# A nanobody against a DUF771 domain: reading the edits at positions 33, 50, 52, 55, 57, 95 and 97 to 100

The residue to notice on this target is a tryptophan in a loop, close to two lysines and an arginine. Beside that loop lie helices offering a mix of small greasy residues, asparagines and a proline. A binder here has to satisfy both greasy and polar neighbours while respecting a good deal of positive charge.

The target is a DUF771 domain-containing protein from Limosilactobacillus, and the binder is a nanobody.

Target sequence: MQELKVNDHVTVKFDEEVVLVPQAQLEDLVNQSLLGRMWKIQDVAKQLGTSREWVRDQILNNPKFANEIGKLKVQGVVVKGPGRTSPWRFKATEFAKWLDQNMTRFNWDSTK

Starting nanobody: EVQLVESGGGLVQAGGSLRLSCVASGIDFSGSLLAWYRQPPGNERDWVATIFRTITFYADSVKGRFTVSRDNAKNTLYLQMNSLEPEDTATYYCWDYFNNIWGQGTLVTVSS

Co-folded model of the target and the binder:
Amino acid sequence: MQELKVNDHVTVKFDEEVVLVPQAQLEDLVNQSLLGRMWKIQDVAKQLGTSREWVRDQILNNPKFANEIGKLKVQGVVVKGPGRTSPWRFKATEFAKWLDQNMTRFNWDSTK
Amino acid sequence: EVQLVESGGGLVQAGGSLRLSCVASGIDFSGSLLAWYRQPPGNERDWVATIFRTITFYADSVKGRFTVSRDNAKNTLYLQMNSLEPEDTATYYCWDYFNNIWGQGTLVTVSS
């Protein structure tokens, strides 16, 4: 059990060992885990807490987002080869930012 | 393999009209999400209009002047361009979202 004394009257106890880091350093470490990483649809689904089918139906095959996905493809953030069956790939850092900026626009009532 | 071929570009005076065509082969045309993009000289490609089934979307700069439509019997996507302005001068491309295939482009020049 690891303890952190906050002041003379408060101690926080942890059931496991923890490491304290500045918030900015934690954010940098998280961002670094995305650098150079290409996502597949399953990585997008995991990030959103949904299924691959949900990501395909609600985002990638949804006409509401088609022009924005097209723009991301011109920028190289979204990569798909020719043909309907070619795999989707995503630059993790930039696509994660787009997902966060558009999260309220997704239909969360269909997450099953 | 999917192929898209644009035609109908040319020189037109400001205030005039043109209709662009994009003939598709090798796709399920009625189920396709199709878009028009344009690339002004020395600039990046910009989105113009999208059609999926009966649903259409337009960039703000072309709303009210341009109309996207499709003829499923002819596997042809159209862009009717009215009230043309010199700023509409660009190479116009059609795009199949699901197959990620671009046409070769057709040049539209609007003279003052």
């Amino acid at each position: 059990m690891q303890e952190l004394k906050v002041n003379d009257h408060v101690t926080v106890k942890f059931d496991e060992e923890v490491v304290l880091v500045p918030q900015a350093q934690l954010e940098d470490l998280v961002n670094q885990s995305l650098l150079g990483r290409m996502w597949k649809i399953q990585d997008v689904a995991k990030q959103l807490g949904t299924s691959r089918e949900w990501v395909r139906d609600q985002i990638l095959n949804n006409p509401k987002f088609a022009n924005e996905i097209g723009k991301l493809k011109v920028q190289g953030v979204v990569v798909k080869g020719p043909g309907r069956t070619s795999p989707w790939r995503f630059k993790a850092t930039e696509f994660a930012k787009w997902l966060d900026q558009n999260m309220t626009r997704f239909n969360w009532d269909s997450t099953k | 393999e999917v192929q898209l071929v644009e035609s109908g570009g040319g020189l037109v005076q400001a205030g005039g009209s043109l209709r662009l065509s994009c003939v598709a082969s090798g796709i399920d045309f009625s189920g396709s999400l199709l878009a028009w993009y344009r690339q002004p000289p020395g600039n990046e490609r910009d989105w113009v209009a999208t059609i999926f089934r009966t649903i259409t979307f337009y960039a703000d700069s072309v709303k009210g002047r341009f109309t996207v439509s499709r003829d499923n019997a002819k596997n042809t996507l159209y862009l009717q361009m009215n009230s043309l302005e010199p700023e509409d001068t660009a190479t116009y491309y059609c795009w199949d979202y699901f197959n990620n295939i671009w046409g070769q482009g057709t040049l539209v020049t609007v003279s003052s």

Numbering is sequential along each chain, so the nanobody positions are not Kabat numbers. The tryptophan is target Trp88, and its charged neighbours are Lys73, Lys80 and Arg84. The structures are computed, and so is each effect, by comparing how a structure prediction model rates the interfaces; nothing here is measured, and real binding is unknown.

In the starting model, CDR3 does much of the work. Binder Tyr97 packs on target Leu60, Ala66 and Ile69, and its side chain hydrogen-bonds to the backbone of Leu60. Phe98 packs on Asn61 and Arg84, while Asn99 and Asn100 bond to the loop. From CDR1, Leu33 rests on Pro63 and Ala66. Each round below edits the running best, so try guessing before you read on.

## Round 1: T50I

T50I, in CDR2, gives a predicted loss, so Thr50 stays. Thr50 only grazes target Asn67 in the starting model. With Ile50 the model no longer settles on a confident placement, so there are no new contacts to read. One possible reason is polarity: isoleucine's side chain cannot hydrogen-bond with the asparagine beside it.

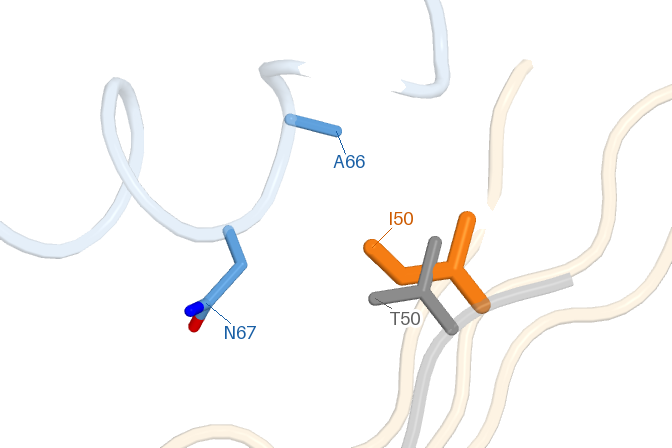
Close-up of T50I near target Ala66 and Asn67, with the old side chain in gray, the new one in orange and the target's residues in blue. Here and below, any dashes link polar atoms that lie close in one sampled model; the description keeps to bonds found in a majority of the models.

## Round 2: I55L + N100W

I55L in CDR2 and N100W in CDR3 together bring a predicted gain, and both are carried forward. Position 55 has no lasting contact with the target before or after. Asn100 packs on target Lys73 and Lys80 and hydrogen-bonds to the backbone of Lys80. Trp100 keeps all of that and also reaches Ile69, Val78, Gly81 and Trp88.

There is a price: Trp95 leaves Gly70, Ile101 leaves Pro82, and Asn99 drops its bond to the backbone of Arg84, though Trp102 now packs on Lys73. The larger aromatic surface at 100 probably helps, but the edits aren't separated.

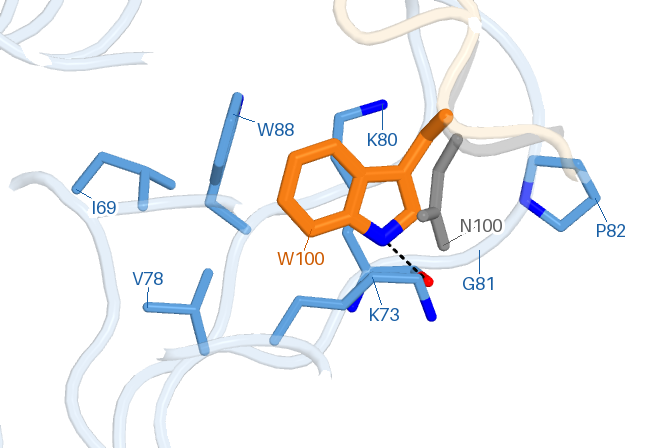
Close-up of N100W with target Ile69, Lys73, Val78, Lys80, Gly81, Pro82 and Trp88.

## Round 3: F57Q

F57Q, at the CDR2 end of the interface, is a predicted gain and joins the running best. In the current pose Phe57 has only a marginal contact with target Asn67. Gln57 hydrogen-bonds to that same residue. The likely reason is matched polarity: an amide side chain suits an asparagine better than a greasy ring does.

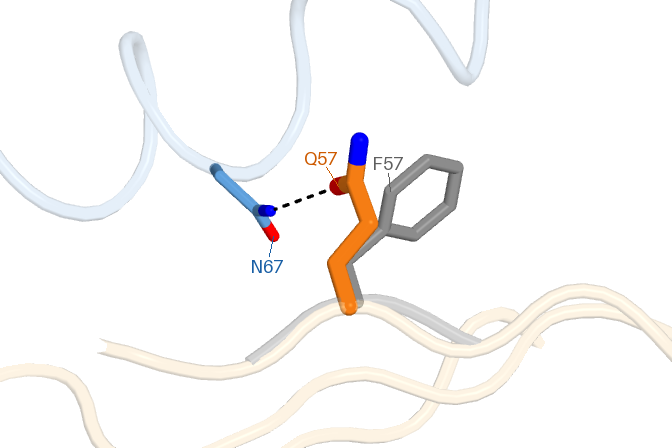
Close-up of F57Q beside target Asn67.

## Round 4: L33F + F98Y

L33F in CDR1 and F98Y in CDR3 together make the modelled interaction much weaker, and neither is kept. Leu33 packs on target Pro63 and Ala66, and Phe98 on Asn61 and Arg84. The model finds no dependable placement for the double variant. Phe33 is bulkier than leucine, which may not suit the existing fit, but this round can't say which edit does the harm.

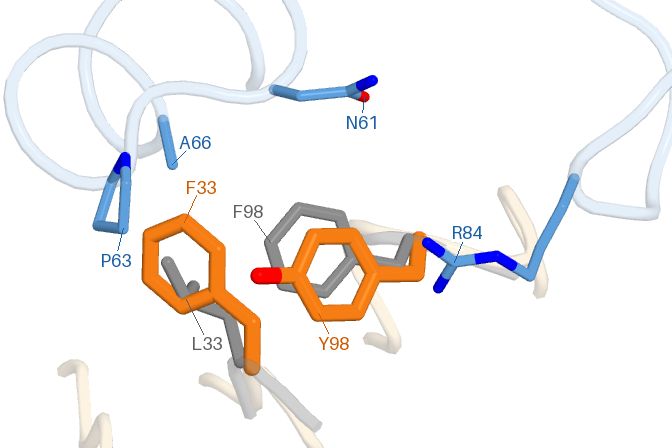
Close-up of L33F and F98Y, laid onto the earlier design's pose, with target Asn61, Pro63, Ala66 and Arg84.

## Round 5: L33T + F98Y + N99R

L33T, F98Y and N99R together are a large predicted loss, and the running best is unchanged. Besides the contacts of Leu33 and Phe98, this round touches Asn99, whose backbone bonds to the backbone of target Gly83. No trustworthy pose comes out. Arg99 would bring positive charge close to target Arg84, a plausible source of repulsion, though the three edits can't be told apart.

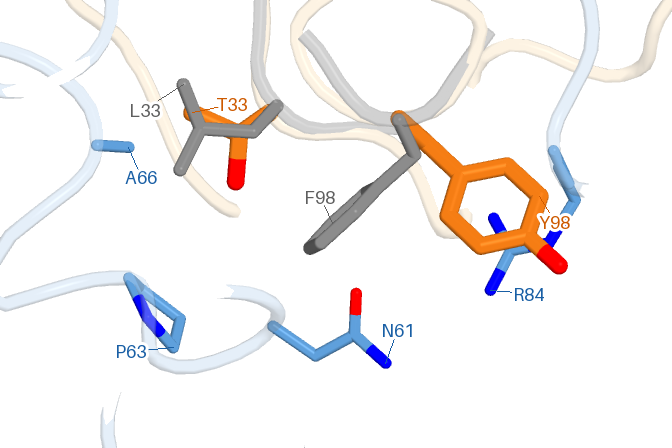
Close-up of L33T and F98Y, laid onto the earlier design's pose, with target Asn61, Pro63, Ala66 and Arg84.

## Round 6: Q57Y + Y97I + W100K

Q57Y, Y97I and W100K together weaken the modelled interaction severely, so all three are dropped. They replace Gln57, bonded to target Asn67; Tyr97, packed on Leu60, Ala66 and Ile69 and bonded to the backbone of Leu60; and Trp100, spread over Ile69, Lys73, Val78, Lys80 and Trp88. The predicted placement becomes unreliable. Lys100 would probably be repelled by Lys73 and Lys80, but the blame remains shared.

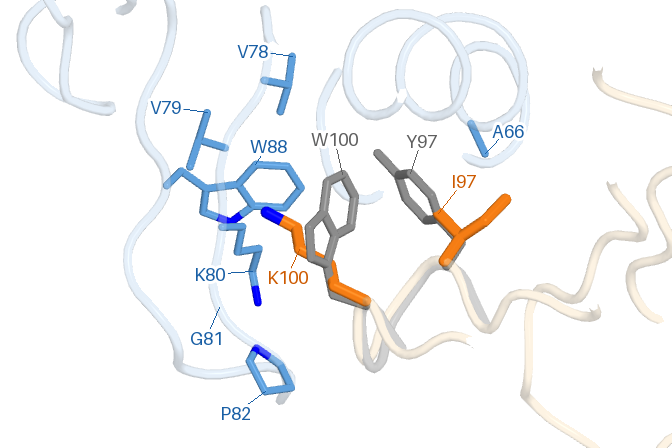
Close-up of Y97I and W100K, laid onto the earlier design's pose, with target Ala66, Val78, Val79, Lys80, Gly81, Pro82 and Trp88.

## Round 7: F98Y

F98Y on its own is a large predicted loss, and Phe98 stays. The ring packs on target Asn61 and Arg84, and tyrosine differs from it only by a hydroxyl. Even so, the model loses its confident pose. The contacts don't explain so large an effect from so small a change, but it does show that this edit is harmful by itself in this background.

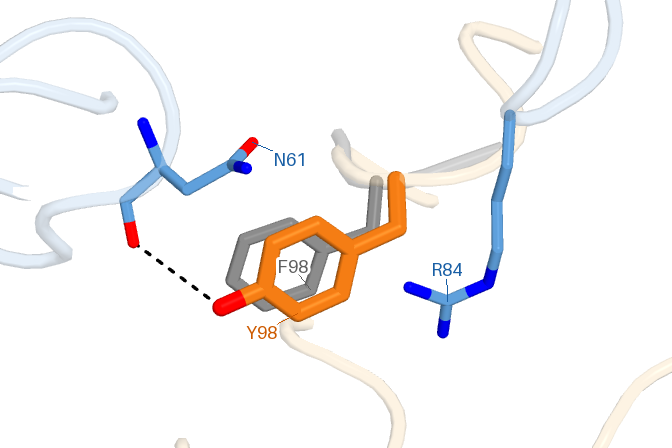
Close-up of F98Y with target Asn61 and Arg84.

## Round 8: L55S + Y97I + W100K

L55S, Y97I and W100K together produce another large predicted loss, and none is kept. Leu55 has no steady target contact at this stage, so little is visibly given up there. Tyr97 and Trp100 hold much more, including hydrogen bonds to the backbones of target Leu60 and Lys80. Isoleucine's side chain can't form such a bond, which may contribute, but the pose is too uncertain to apportion the damage.

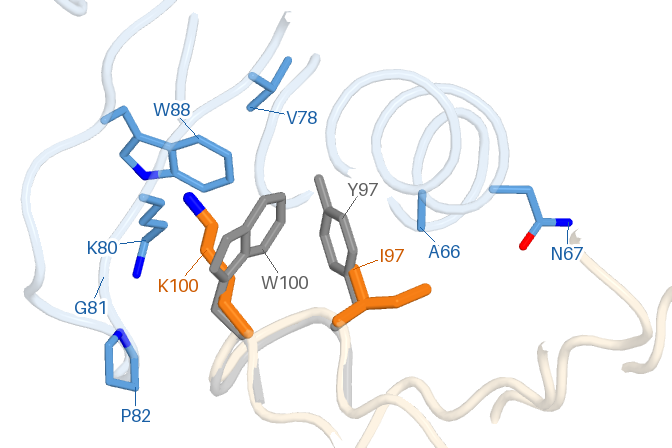
Close-up of Y97I and W100K, laid onto the earlier design's pose, with target Ala66, Asn67, Val78, Lys80, Gly81, Pro82 and Trp88.

## Round 9: W95Y + Y97F

W95Y and Y97F, both in CDR3, leave the modelled interaction far weaker, so the original pair remains. Trp95 packs on target Lys73 in the running best. Phe97 would keep tyrosine's aromatic ring but not the hydroxyl, and so could not replace the side-chain bond to the backbone of Leu60. That is a reasonable suspect, with the caveat that Trp95 changes too and no firm pose emerges.

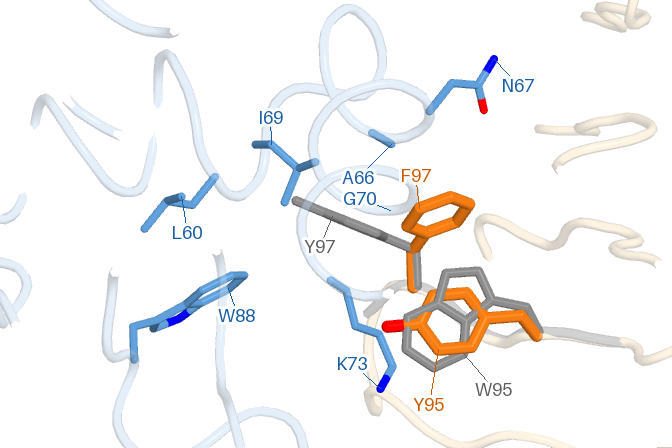
Close-up of W95Y and Y97F, laid onto the earlier design's pose, with target Leu60, Ala66, Asn67, Ile69, Gly70, Lys73 and Trp88.

## Round 10: F52E + Y97I

F52E in CDR2 and Y97I in CDR3 together are a large predicted loss, and both are discarded. Phe52 packs on target Pro63, and a charged glutamate is probably a poor partner for that nonpolar surface. Tyr97 again gives up its place on Leu60, Ala66 and Ile69. The model can't place the variant with confidence, and the two effects stay entangled.

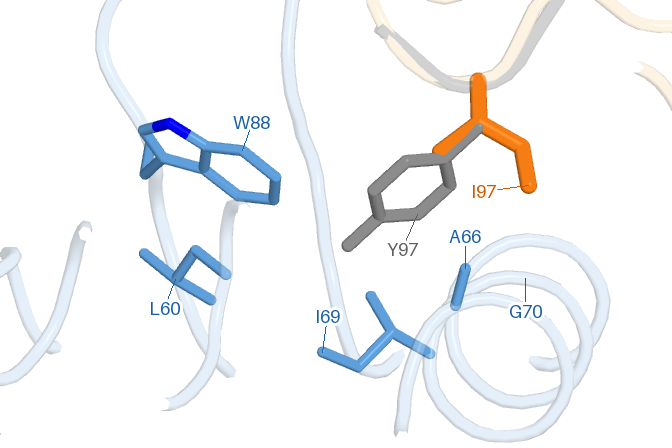
Close-up of Y97I, laid onto the earlier design's pose, with target Leu60, Ala66, Ile69, Gly70 and Trp88.

## Round 11: T50I

T50I, tried again in the improved background, is now a large predicted loss, and Thr50 stays. The setting has changed since the first attempt: Thr50 now both packs on target Asn67 and hydrogen-bonds to it. Isoleucine's side chain can't make that bond, which probably explains some of the loss. No settled pose shows what Ile50 would do instead.

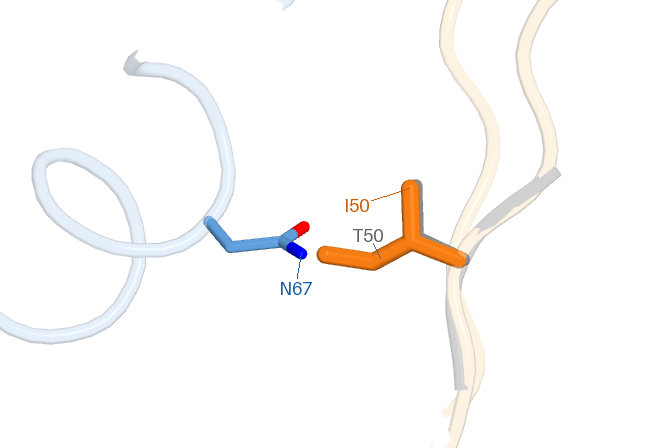
Close-up of T50I, laid onto the earlier design's pose, with target Asn67.

## Round 12: Y97I + W100K

Y97I and W100K, without a third edit, still cause a large predicted loss and are not adopted. This pair is therefore enough to spoil the model without Q57Y or L55S. It removes the aromatic side chains that cover target Ala66, Ile69 and Trp88 and bond to the backbones of Leu60 and Lys80. Losing that aromatic surface is a likely factor, though neither edit is tested alone.

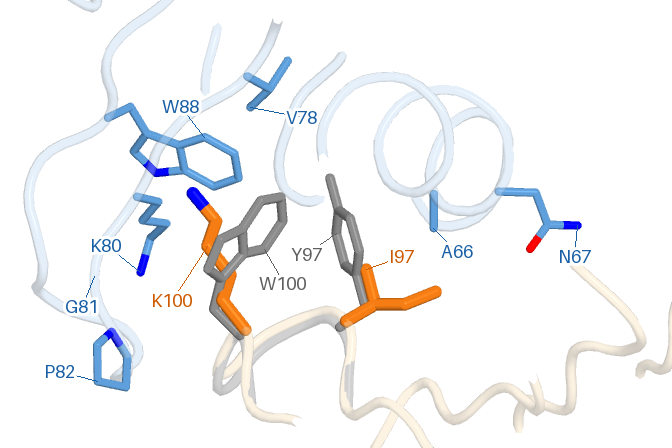
Close-up of Y97I and W100K, laid onto the earlier design's pose, with target Ala66, Asn67, Val78, Lys80, Gly81, Pro82 and Trp88.

## Round 13: L33F

L33F alone makes the modelled interaction much weaker, so Leu33 is retained. Leucine packs on target Pro63 and Ala66. Phenylalanine is also greasy, so polarity is not the obvious problem; its larger size may not fit this arrangement. With no confident pose, that remains a guess.

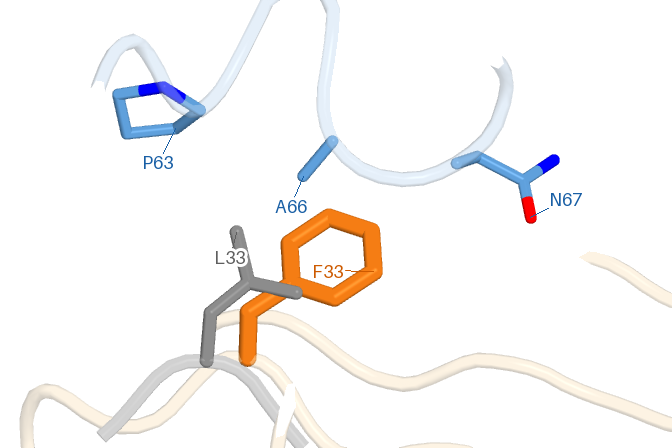
Close-up of L33F with target Pro63, Ala66 and Asn67.

## Round 14: Y97L + N99S + W100L

Y97L, N99S and W100L together are a large predicted loss, and the running best stands. Leucines at 97 and 100 are greasy but have no side-chain hydrogen bond to offer the backbones of target Leu60 and Lys80, a likely weakness. Asn99's bond to Gly83 runs through the backbone, so serine need not remove it directly. The model gives no reliable placement, and the edits aren't separated.

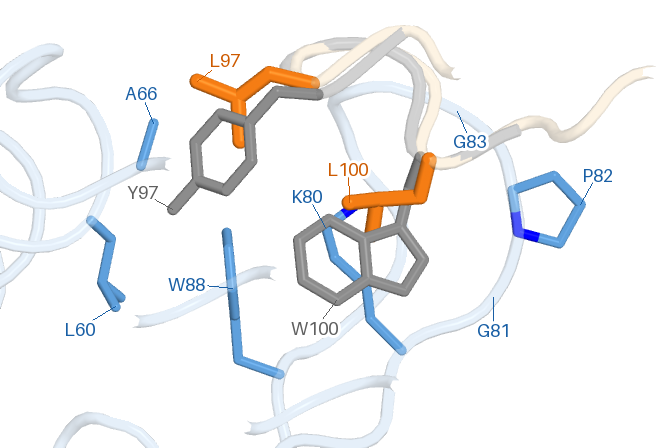
Close-up of Y97L and W100L, laid onto the earlier design's pose, with target Leu60, Ala66, Lys80, Gly81, Pro82, Gly83 and Trp88.

## Round 15: L33F + T50I + F98Y

L33F, T50I and F98Y together bring a large predicted gain, and all three enter the running best. The binder shifts on the target. Phe33 now packs on Asn61, Asn62, Pro63 and Ala66, and Ile50 swaps its polar partner Asn67 for Pro63 and Ala66. Tyr98 keeps Asn61 and Arg84, adds a hydrogen bond to Asn61, and pairs backbone to backbone with Gly83.

Elsewhere, Tyr37 bonds to Asn67, Phe52 reaches Asn61 and Leu55 lands on Pro63, while framework contacts with Lys71 and Val74 disappear. Each edit fails alone, and so does L33F + F98Y, so the gain belongs to the combination. Greasy side chains meeting Pro63 and Ala66 in the new pose probably help.

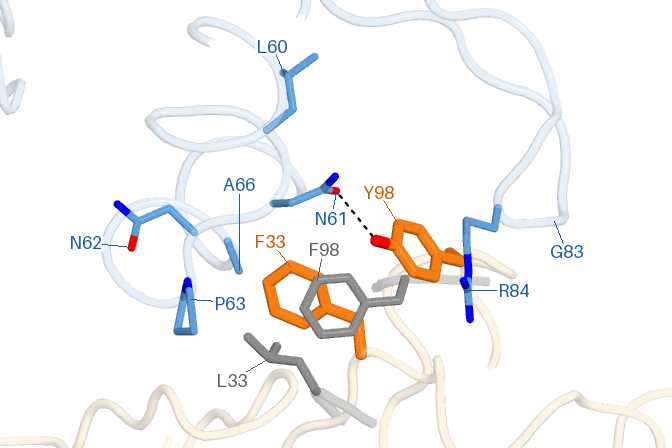
Close-up of L33F and F98Y with target Leu60, Asn61, Asn62, Pro63, Ala66, Gly83 and Arg84.

## Round 16: L55F + N99I

L55F and N99I together are a large predicted loss, and neither is kept. Since the shift, Leu55 packs on target Pro63, and the side chain of Asn99 hydrogen-bonds to the backbone of Gly83. Isoleucine's side chain can't form that bond, which may matter, but Phe55 changes at the same time and the pose is not dependable.

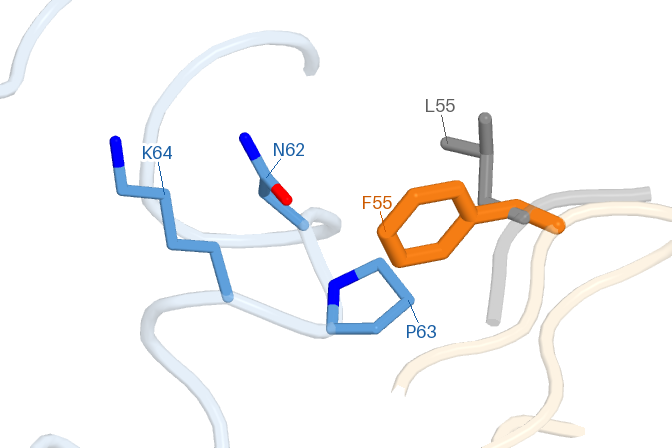
Close-up of L55F, laid onto the earlier design's pose, with target Asn62, Pro63 and Lys64.

## The overall best

The overall best is the design from round 15, carrying L33F, T50I, I55L, F57Q, F98Y and N100W. Its predicted gain over the start is large, and its modelled interface is confident.

Final nanobody: EVQLVESGGGLVQAGGSLRLSCVASGIDFSGSFLAWYRQPPGNERDWVAIIFRTLTQYADSVKGRFTVSRDNAKNTLYLQMNSLEPEDTATYYCWDYYNWIWGQGTLVTVSS

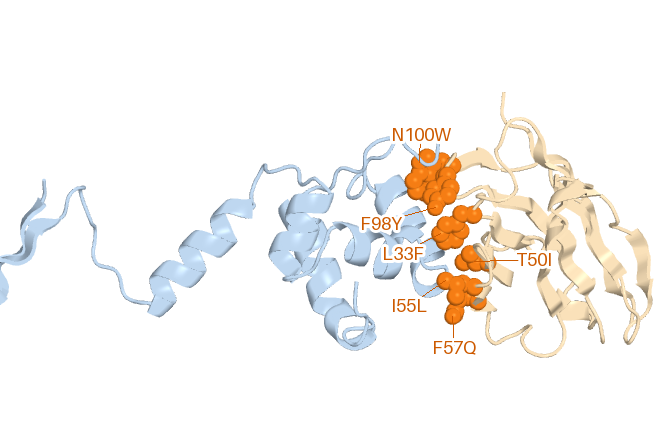
The whole final complex, with the target in pale blue, the binder in pale orange and the side chains that differ from the start as orange spheres.

## What this target wants from a binder

Around target Pro63 and Ala66, the predictions favor a greasy patch: Phe33, Ile50, Phe52 and Leu55. Treat 33, 50 and 98 as a set, because Phe, Ile and Tyr pay off there only together among the variants tried. Glutamate at 52 and serine or phenylalanine at 55 appear only in losing combinations.

Against Leu60, Ile69 and the loop, the predictions favor aromatic side chains that can also hydrogen-bond: Tyr97 and Trp100. Every replacement of Tyr97 loses, though always alongside another edit. Lysine and leucine at 100 lose too, never on their own. Trp95 and Asn99 are best left alone on the same cautious grounds.

Gln57 is the one gain from a single edit. It first bonds to Asn67, then rests on Pro63 and Lys64 in the final pose, so a polar side chain is favored there.

Finally, mind the charge. Lys73, Lys80 and Arg84 make added positive charge at 99 or 100 a poor bet, while binder Asp28, never varied, forms a modelled salt bridge with Arg84. And an edit that fails alone can still be worth retesting with partners that let the binder settle differently.